# Side chain by side chain: a nanobody against a DUF1653 protein

The target is a DUF1653 domain-containing protein from Katanobacteria, possibly just one domain of it: MSHTSQEELQSRIHDACQRVDVSATYFHYKDIDRLKPYKIVSIALDEATEEVCVVYQAQYGERLTWIRTVQDFCSNVEVENVELARFSR

The starting nanobody, numbered sequentially along its chain, is: QVQLVESGGGLVQAGGSLRLSCAVSGRISGIFFLGWFRQAPGKEREFVATILSINDRTLYADSVKGRFTISRDTAKNMVFLQMNSLKIEDTALYYCAVKIGISKRSYNDPEAYNYWGQGTQVTVSS

Modelled complex:
């Protein structure tokens, strides 16, 4: 049986930072005109699941802060038989 | 709301080239695809090529892959179709079309597209 060391958890965070540019502005695929930018607030671990998550904040409207796993944030979606990134910079 | 005007059609020998242009004007907010379709007499309107506005990814009908190139000039609101190695079966009325928003239809379905030009005739002779 294994447990997750701080070293392994840090490794997972570093891997996530290779997939998510924490300095970049991102847009959701439904935002066709790219009028709804998101900034990355942090990469964080979910305490219960130990999954790596992206914390991101809308730079529009009420400036809500959102969370998704890195896997979900970086996933692709199929739209009208075209595969698109869920979020893109 | 969106107006489309095609130009550049004409008569060309097989193996030749033509470049079609489409001027896009009016409200251009929300354009998801900008594309080209064609229709030969007695046939249904057929997908040729489209470009995704968000990242300029291009998609082509298999019959034109490697011969046709779609491109755009965003500053001038122009869409282009470079047609090389033309064949007699490319003879058709070519339409520019734009799709507003996201739907459940596919990029190659003419019913997915909201606005259409009047078309420009391309005739390929032997």
């Amino acid at each position: 049986m294994s447990h997750t060391s701080q070293e392994e958890l840090q490794s997972r965070i570093h891997d996530a930072c290779q997939r998510v540019d924490v300095s970049a502005t991102y847009f959701h695929y439904k935002d066709i005109d790219r009028l709804k930018p998101y900034k990355i607030v942090s990469i964080a671990l979910d305490e219960a699941t130990e999954e790596v998550c992206v914390v991101y904040q809308a730079q529009y409207g009420e400036r809500l802060t959102w969370i998704r796993t890195v896997q979900d944030f970086c996933s692709n979606v199929e739209v009208e038989n075209v595969e698109l990134a869920r979020f893109s910079r | 709301q969106v107006q489309l005007v095609e130009s550049g059609g004409g008569l060309v020998q097989a193996g030749g080239s033509l470049r079609l242009s489409c001027a896009v004007s009016g409200r251009i907010s929300g354009i998801f695809f900008l594309g080209w379709f064609r229709q030969a007499p007695g046939k249904e309107r057929e997908f040729v090529a489209t470009i995704l506005s968000i990242n300029d990814r291009t998609l082509y009908a298999d019959s034109v892959k490697g011969r046709f190139t779609i491109s755009r000039d965003t500053a001038k609101n122009m869409v282009f179709l470079q047609m090389n190695s033309l064949k007699i079966e490319d003879t058709a009325l070519y339409y520019c079309a734009v799709k507003i928003g996201i739907s459940k239809r596919s990029y190659n379905d003419p019913e997915a597209y909201n606005y259409w030009g009047q078309g420009t005739q391309v005739t390929v002779s032997s």

All structures and binding outcomes here are computer predictions, with nothing measured at the bench.

## Step 1: F32S and L52K

Making F32S in CDR1 and L52K in CDR2 gives a poorer predicted binder than the starting design, our first template. In the template, F32 lies against the target's I32, V79, E80 and L84, while L52 covers its V82 and L84. The variant cannot be placed reliably. A small polar serine and a charged lysine probably suit this largely greasy surface badly, though their effects cannot be separated.

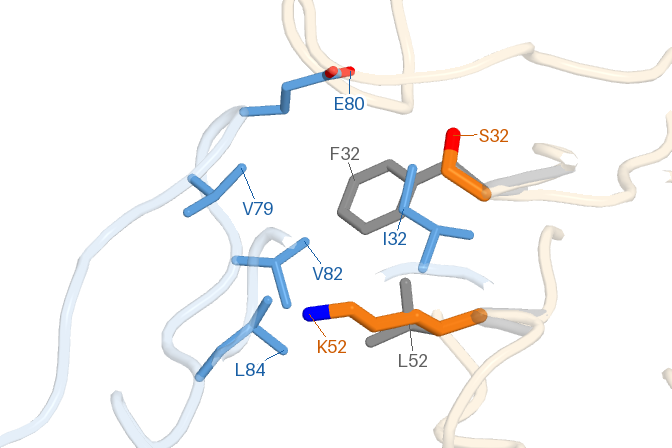
F32S and L52K laid onto the template's pose near target I32, V79, E80, V82 and L84, with old side chains gray, new ones orange and target residues blue. Each close-up shows one of several predicted models, with close polar atoms joined by dashes; the discussion ignores those that don't recur across predictions.

## Step 2: I54V

The CDR2 replacement I54V is predicted to be neutral. Isoleucine only grazes the target's Y29 and R34, and valine has similarly faint contact with R34 and L84. Trimming a side chain that does so little seems to cost nothing, and the template stays.

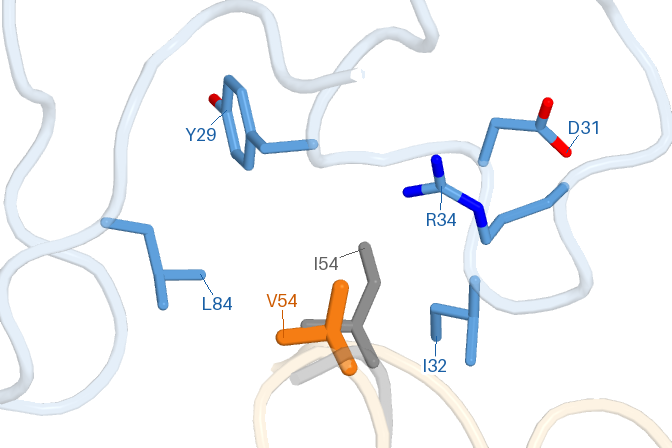
I54V among target Y29, D31, I32, R34 and L84.

## Step 3: S29F, L52A and R105F

With S29F, L52A and R105F, one in each CDR, computed binding goes down. S29 had a hydrogen bond to the target's D33, L52 rested on its V82 and L84, and R105 just brushed E80. No dependable pose emerges. Phenylalanine cannot make serine's hydrogen bond, and alanine offers much less nonpolar surface than leucine, so either could contribute.

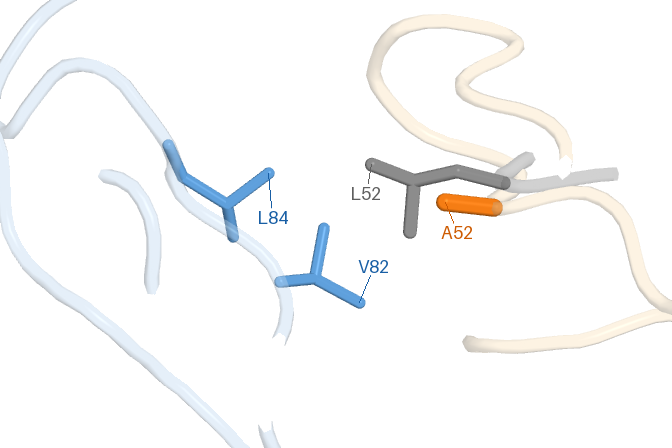
L52A beside target V82 and L84.

## Step 4: S53Y and R57G

Two CDR2 replacements, S53Y and R57G, are together predicted to impair binding. S53 was at the fringe of the target's I32, and R57 donated a hydrogen bond to the backbone of its E83. The variant's position is uncertain. Glycine has no side chain to supply that bond, and tyrosine may be too bulky for serine's place.

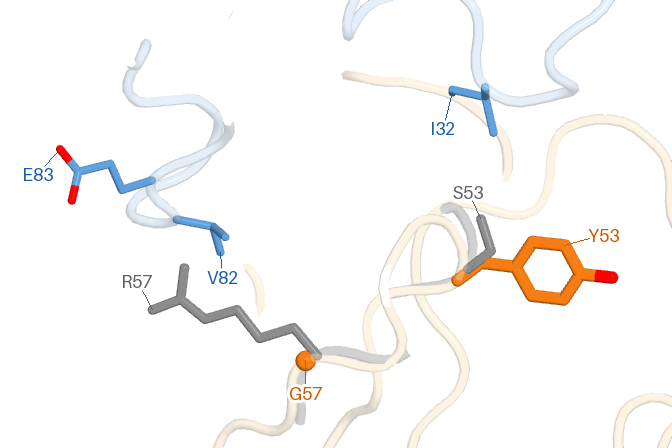
R57G and S53Y with target I32, V82 and E83.

## Step 5: I31F and G101R

Pairing I31F in CDR1 with G101R in CDR3 is predicted to be deleterious. Both original residues skim the target's I32, and G101 also skims E80. With no trustworthy pose for the variant, the contacts say little about why. Both replacements add bulk, perhaps where there is no room.

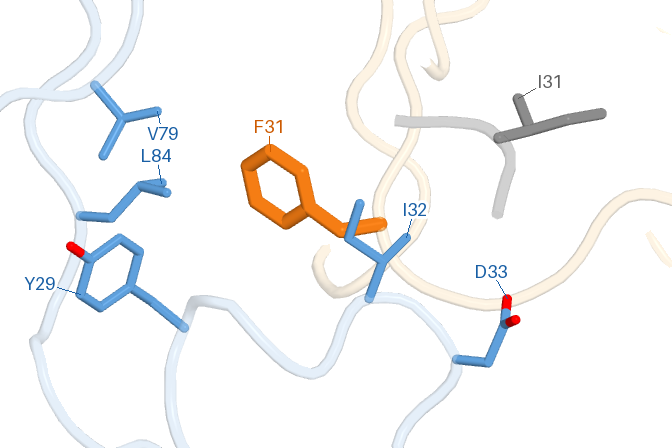
I31F laid onto the template's pose, with target Y29, I32, D33, V79 and L84.

## Step 6: N55Q and R57K

N55Q and R57K, both in CDR2, yield a better predicted binder. N55 hardly reached the target's L84. Glutamine, one carbon longer, settles against L84, A85 and S88 and hydrogen-bonds to the A85 backbone. K57 preserves arginine's bond to the target's E83 backbone and adds contact with V82, while the nanobody's I54 now meets target I32.

Backbone groups along a strand make useful partners for long polar side chains, which may explain the pair's success. Both replacements enter the template.

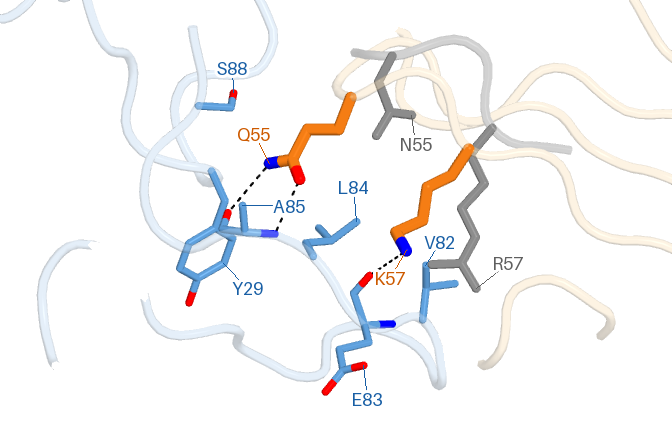
N55Q and R57K with target Y29, V82, E83, L84, A85 and S88.

## Step 7: Q55Y and S106N

Computed binding falls when Q55Y is combined with S106N in CDR3. Y55 reproduces glutamine's contacts with the target's L84, A85 and S88, including the bond to the backbone. N106 stays against the target's N81 but lacks the hydrogen bond serine made to it. That bond is the visible loss, although the tyrosine may share responsibility.

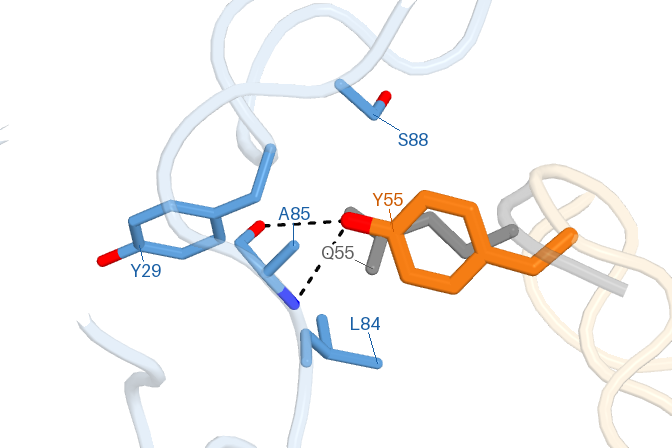
Q55Y near target Y29, L84, A85 and S88.

## Step 8: I31F and Q55F

I31F together with Q55F is predicted to be severely damaging. I31 had only glancing contact with the target's I32 and D33, whereas Q55 was well seated on L84, A85 and S88. The variant finds no convincing placement. Unlike glutamine or tyrosine, phenylalanine has no polar group to offer the A85 backbone. I31F has also now appeared in two unfavorable pairs, so both replacements are suspect.

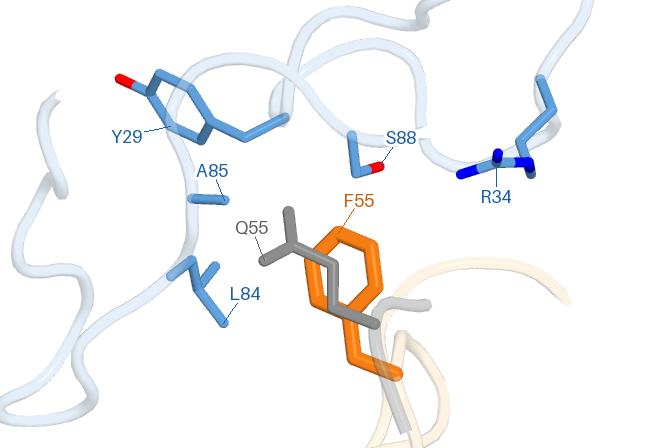
Q55F with target Y29, R34, L84, A85 and S88.

## Step 9: I102F

On its own, I102F in CDR3 is predicted to improve binding. Isoleucine sat against the target's K30, I32 and V79. Phenylalanine keeps these and extends to Y29, although the nanobody's I54 loses its own contact with that tyrosine. The broad ring probably fills this patch of nonpolar groups, including the lysine's carbon chain, more completely. F102 joins the template.

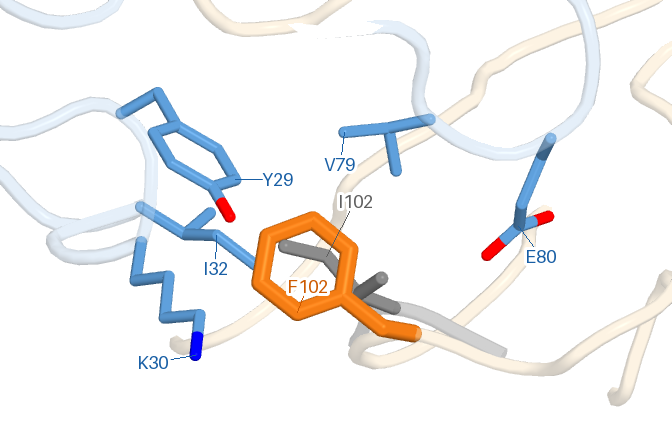
I102F among target Y29, K30, I32, V79 and E80.

## Step 10: F102L and S106A

The CDR3 pair F102L and S106A makes a poorer predicted binder. Leucine holds on to the target's K30 and I32 but lets go of Y29 and V79. Alanine still touches the target's N81, without a hydroxyl to bond to it, and the nanobody's S103 loses its side-chain hydrogen bond to E80. The result fits a preference for a ring at 102, serine at 106, or both.

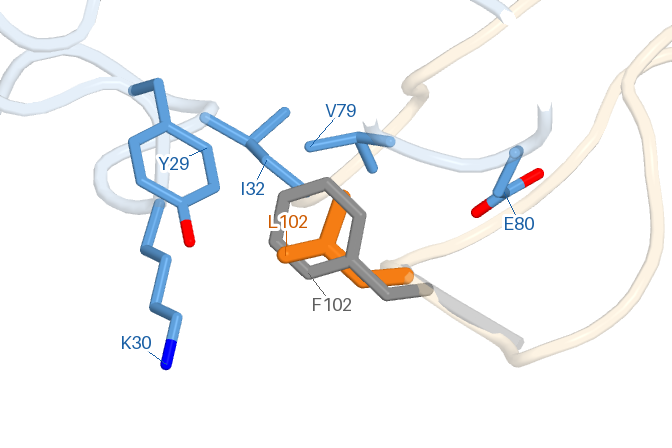
F102L with target Y29, K30, I32, V79 and E80.

## Step 11: S29R, S53N and K99I

Computed binding drops sharply with S29R, S53N and K99I, spread across the three CDRs. R29 turns a marginal contact with the target's D33 into a salt bridge, and N53 loses serine's slight touch on I32. I99, however, cannot replace lysine's salt bridge to the target's E80. The nanobody's F33 also parts from E80, as do the S103 side-chain bond and the Y107 backbone bond. This unravelling around E80 is the likeliest cause, and the new salt bridge does not compensate.

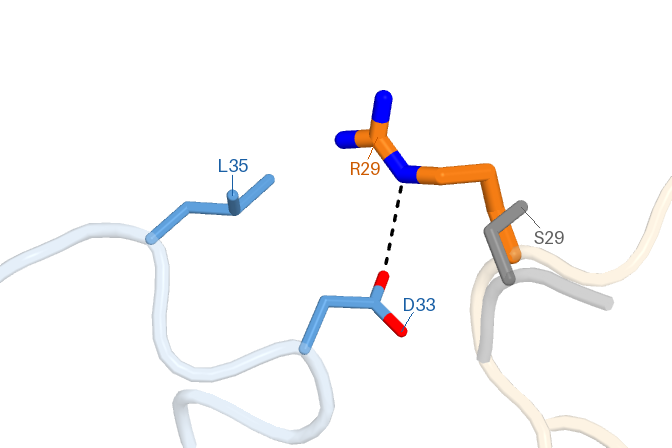
S29R beside target D33 and L35.

## Step 12: F32Y and I54M

F32Y and I54M in combination are predicted to impair binding. M54 goes beyond isoleucine's contact with the target's I32, reaching Y29 and R34 and bonding to R34 through its own backbone. Y32 retains the target's I32 and L84 but gives up V79 and E80. The nanobody's F33 and K99 no longer lie snugly against E80, and S103 loses its side-chain bond there. The losses around E80 appear to outweigh the gains in CDR2.

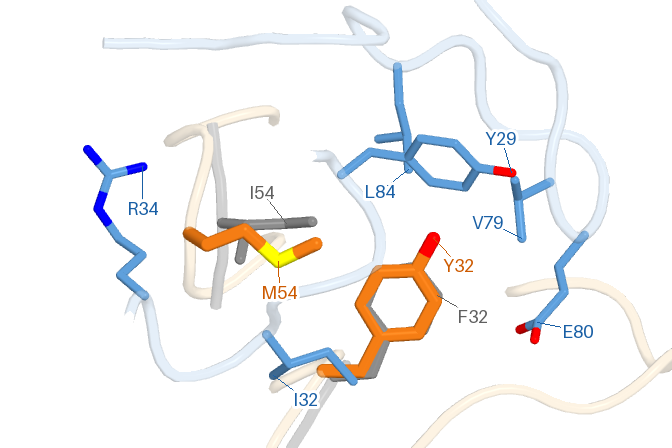
F32Y and I54M with target Y29, I32, R34, V79, E80 and L84.

## Step 13: F33L, I54L and Y107N

The combination of F33L, I54L and Y107N is a much poorer predicted binder. L54 meets the target's I32 just as isoleucine did, but L33 lacks phenylalanine's hold on E80 and V82. In CDR3, Y107 lay across the target's N81 and V82 and paired backbone to backbone with E80. N107 manages only a hydrogen bond to the E80 backbone. The nanobody's F32 also leaves target I32 and L84, and K99 fits less closely against E80. Removing two aromatic rings at once may leave too little to support this region.

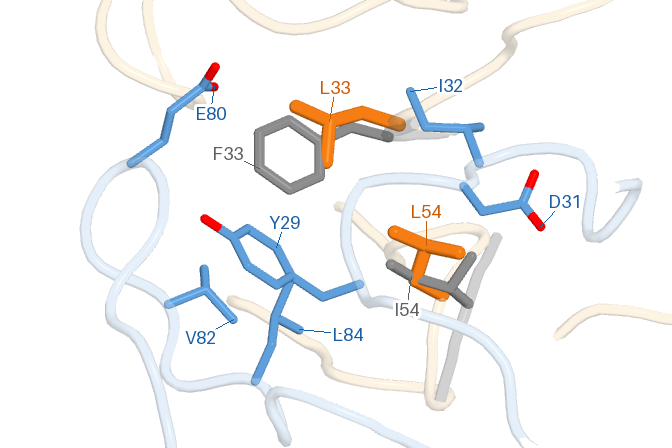
I54L and F33L with target Y29, D31, I32, E80, V82 and L84.

## Step 14: F33L, L52V and I54M

Taken together, F33L, L52V and I54M are predicted to be beneficial, and all three go into the template. M54 keeps the contact with target I32, adds R34 and makes a backbone hydrogen bond to it. The other changes look like losses: L33 leaves the target's E80 and V82, V52 only brushes V82 and L84 where leucine pressed on V82, and the nanobody's F32 slips off I32.

The contacts thus explain the gain only in part, and I54M was also in the unfavorable step 12. Since F33L can be accommodated here, Y107N becomes the stronger suspect in step 13.

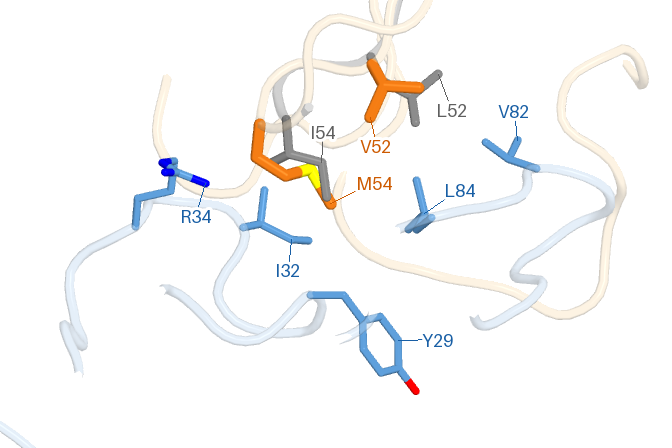
I54M and L52V with target Y29, I32, R34, V82 and L84.

## Step 15: G30L and M54Y

G30L in CDR1 plus M54Y is predicted to be tolerated, with no clear gain. L30 retains glycine's backbone bond to the target's D33 and also leans on that residue. Y54 keeps target I32 and R34 and adds Y29, trading the R34 hydrogen bond for one to the Y29 backbone. The nanobody's S29 bonds to D33 and its F32 swaps E80 for V82, but K57 loses V82 and the E83 backbone bond. Gains and losses seem to cancel, and the template is unchanged.

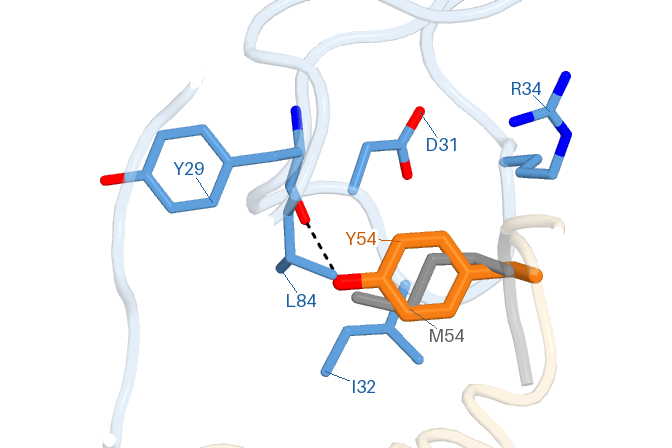
M54Y among target Y29, D31, I32, R34 and L84.

## Step 16: K57D

With the single replacement K57D, computed binding goes down steeply. Lysine ran along the target's V82 and E83 and donated a hydrogen bond to the E83 backbone. The aspartate variant has no reliable pose. Aspartate is short, cannot normally donate that bond, and brings negative charge toward a glutamate. Together with the arginine, lysine and glycine variants, this suggests that position 57 needs a long, positive donor.

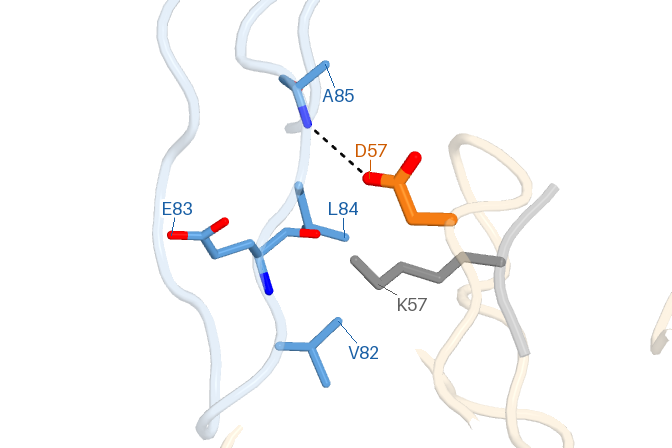
K57D beside target V82, E83, L84 and A85.

## Step 17: F32Y and S103D

F32Y, this time with S103D in CDR3, is predicted to be advantageous, and both are carried forward. Y32 rests on the target's I32, in place of phenylalanine's V79, E80 and L84. D103 keeps the backbone bond to target E80 but loses serine's side-chain bond and puts two negative charges close together.

That would ordinarily be unfavorable. However, the nanobody's K104 gains a backbone bond to E80, and F102 picks up E80 while releasing Y29. A small rearrangement of CDR3 may account for the gain, but neither replacement can be credited alone.

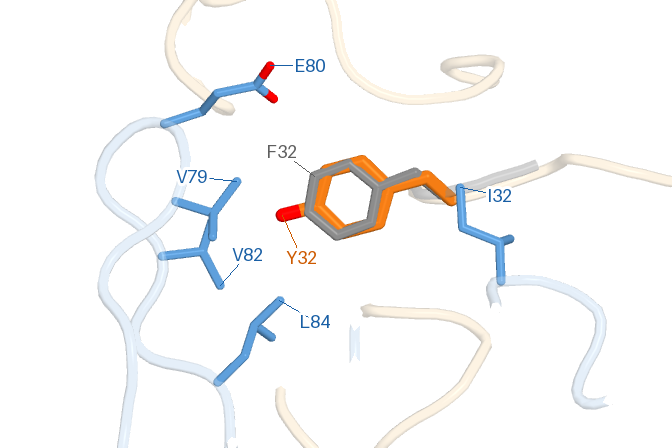
F32Y with target I32, V79, E80, V82 and L84.

## Step 18: I28V

I28V in CDR1 leaves computed binding essentially unchanged. Isoleucine and valine both make only passing contact with the target's D33, so the missing methyl group probably has little to do at the interface. The template keeps I28.

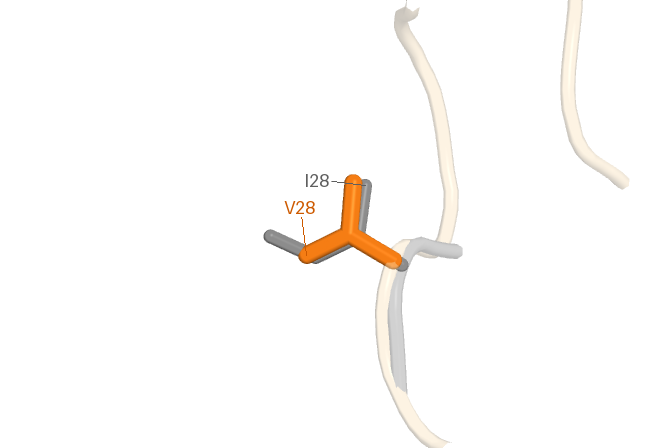
I28V, with no target residue near enough to be drawn.

## What the predictions favor

The best design is the template from step 17, carrying F32Y, F33L, L52V, I54M, N55Q, R57K, I102F and S103D. It is a far better predicted binder than the start, with a confidently modelled interface.

Its sequence is: QVQLVESGGGLVQAGGSLRLSCAVSGRISGIYLLGWFRQAPGKEREFVATIVSMQDKTLYADSVKGRFTISRDTAKNMVFLQMNSLKIEDTALYYCAVKIGFDKRSYNDPEAYNYWGQGTQVTVSS

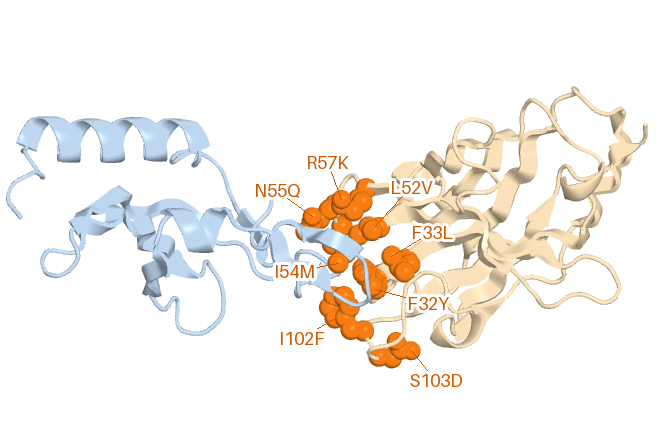
The final complex, with the target pale blue, the nanobody pale orange and side chains that differ from the start as orange spheres.

The predictions favor a CDR3 gathered around the target's E80, with a salt bridge from K99 and backbone hydrogen bonds from nanobody residues 103, 104 and 107. Beside these, they favor serine at 106 to bond to target N81, tyrosine at 107 to cover N81 and V82, and phenylalanine at 102 against K30, I32 and V79. The ring at 102 is the one gain shown by a lone replacement.

Along the target's V82 to A85 strand, CDR2 does best with long hydrogen-bond donors: glutamine at 55 for the A85 backbone and lysine at 57 for the E83 backbone. Nonpolar V52 and L59 cover target L84 and V82. At the target's I32 to R34 loop, the favored design has an aromatic residue at 32, methionine at 54 and a backbone bond from G30 to D33. Position 54 accepts several side chains, and the effects of Y32, L33 and M54 seem to depend on the replacements that accompany them.

The clearest thing to avoid is aspartate at 57. On weaker evidence from combined replacements, the predictions also disfavor phenylalanine at 31 or 55, serine at 32, lysine or alanine at 52, and giving up K99, S106 or Y107.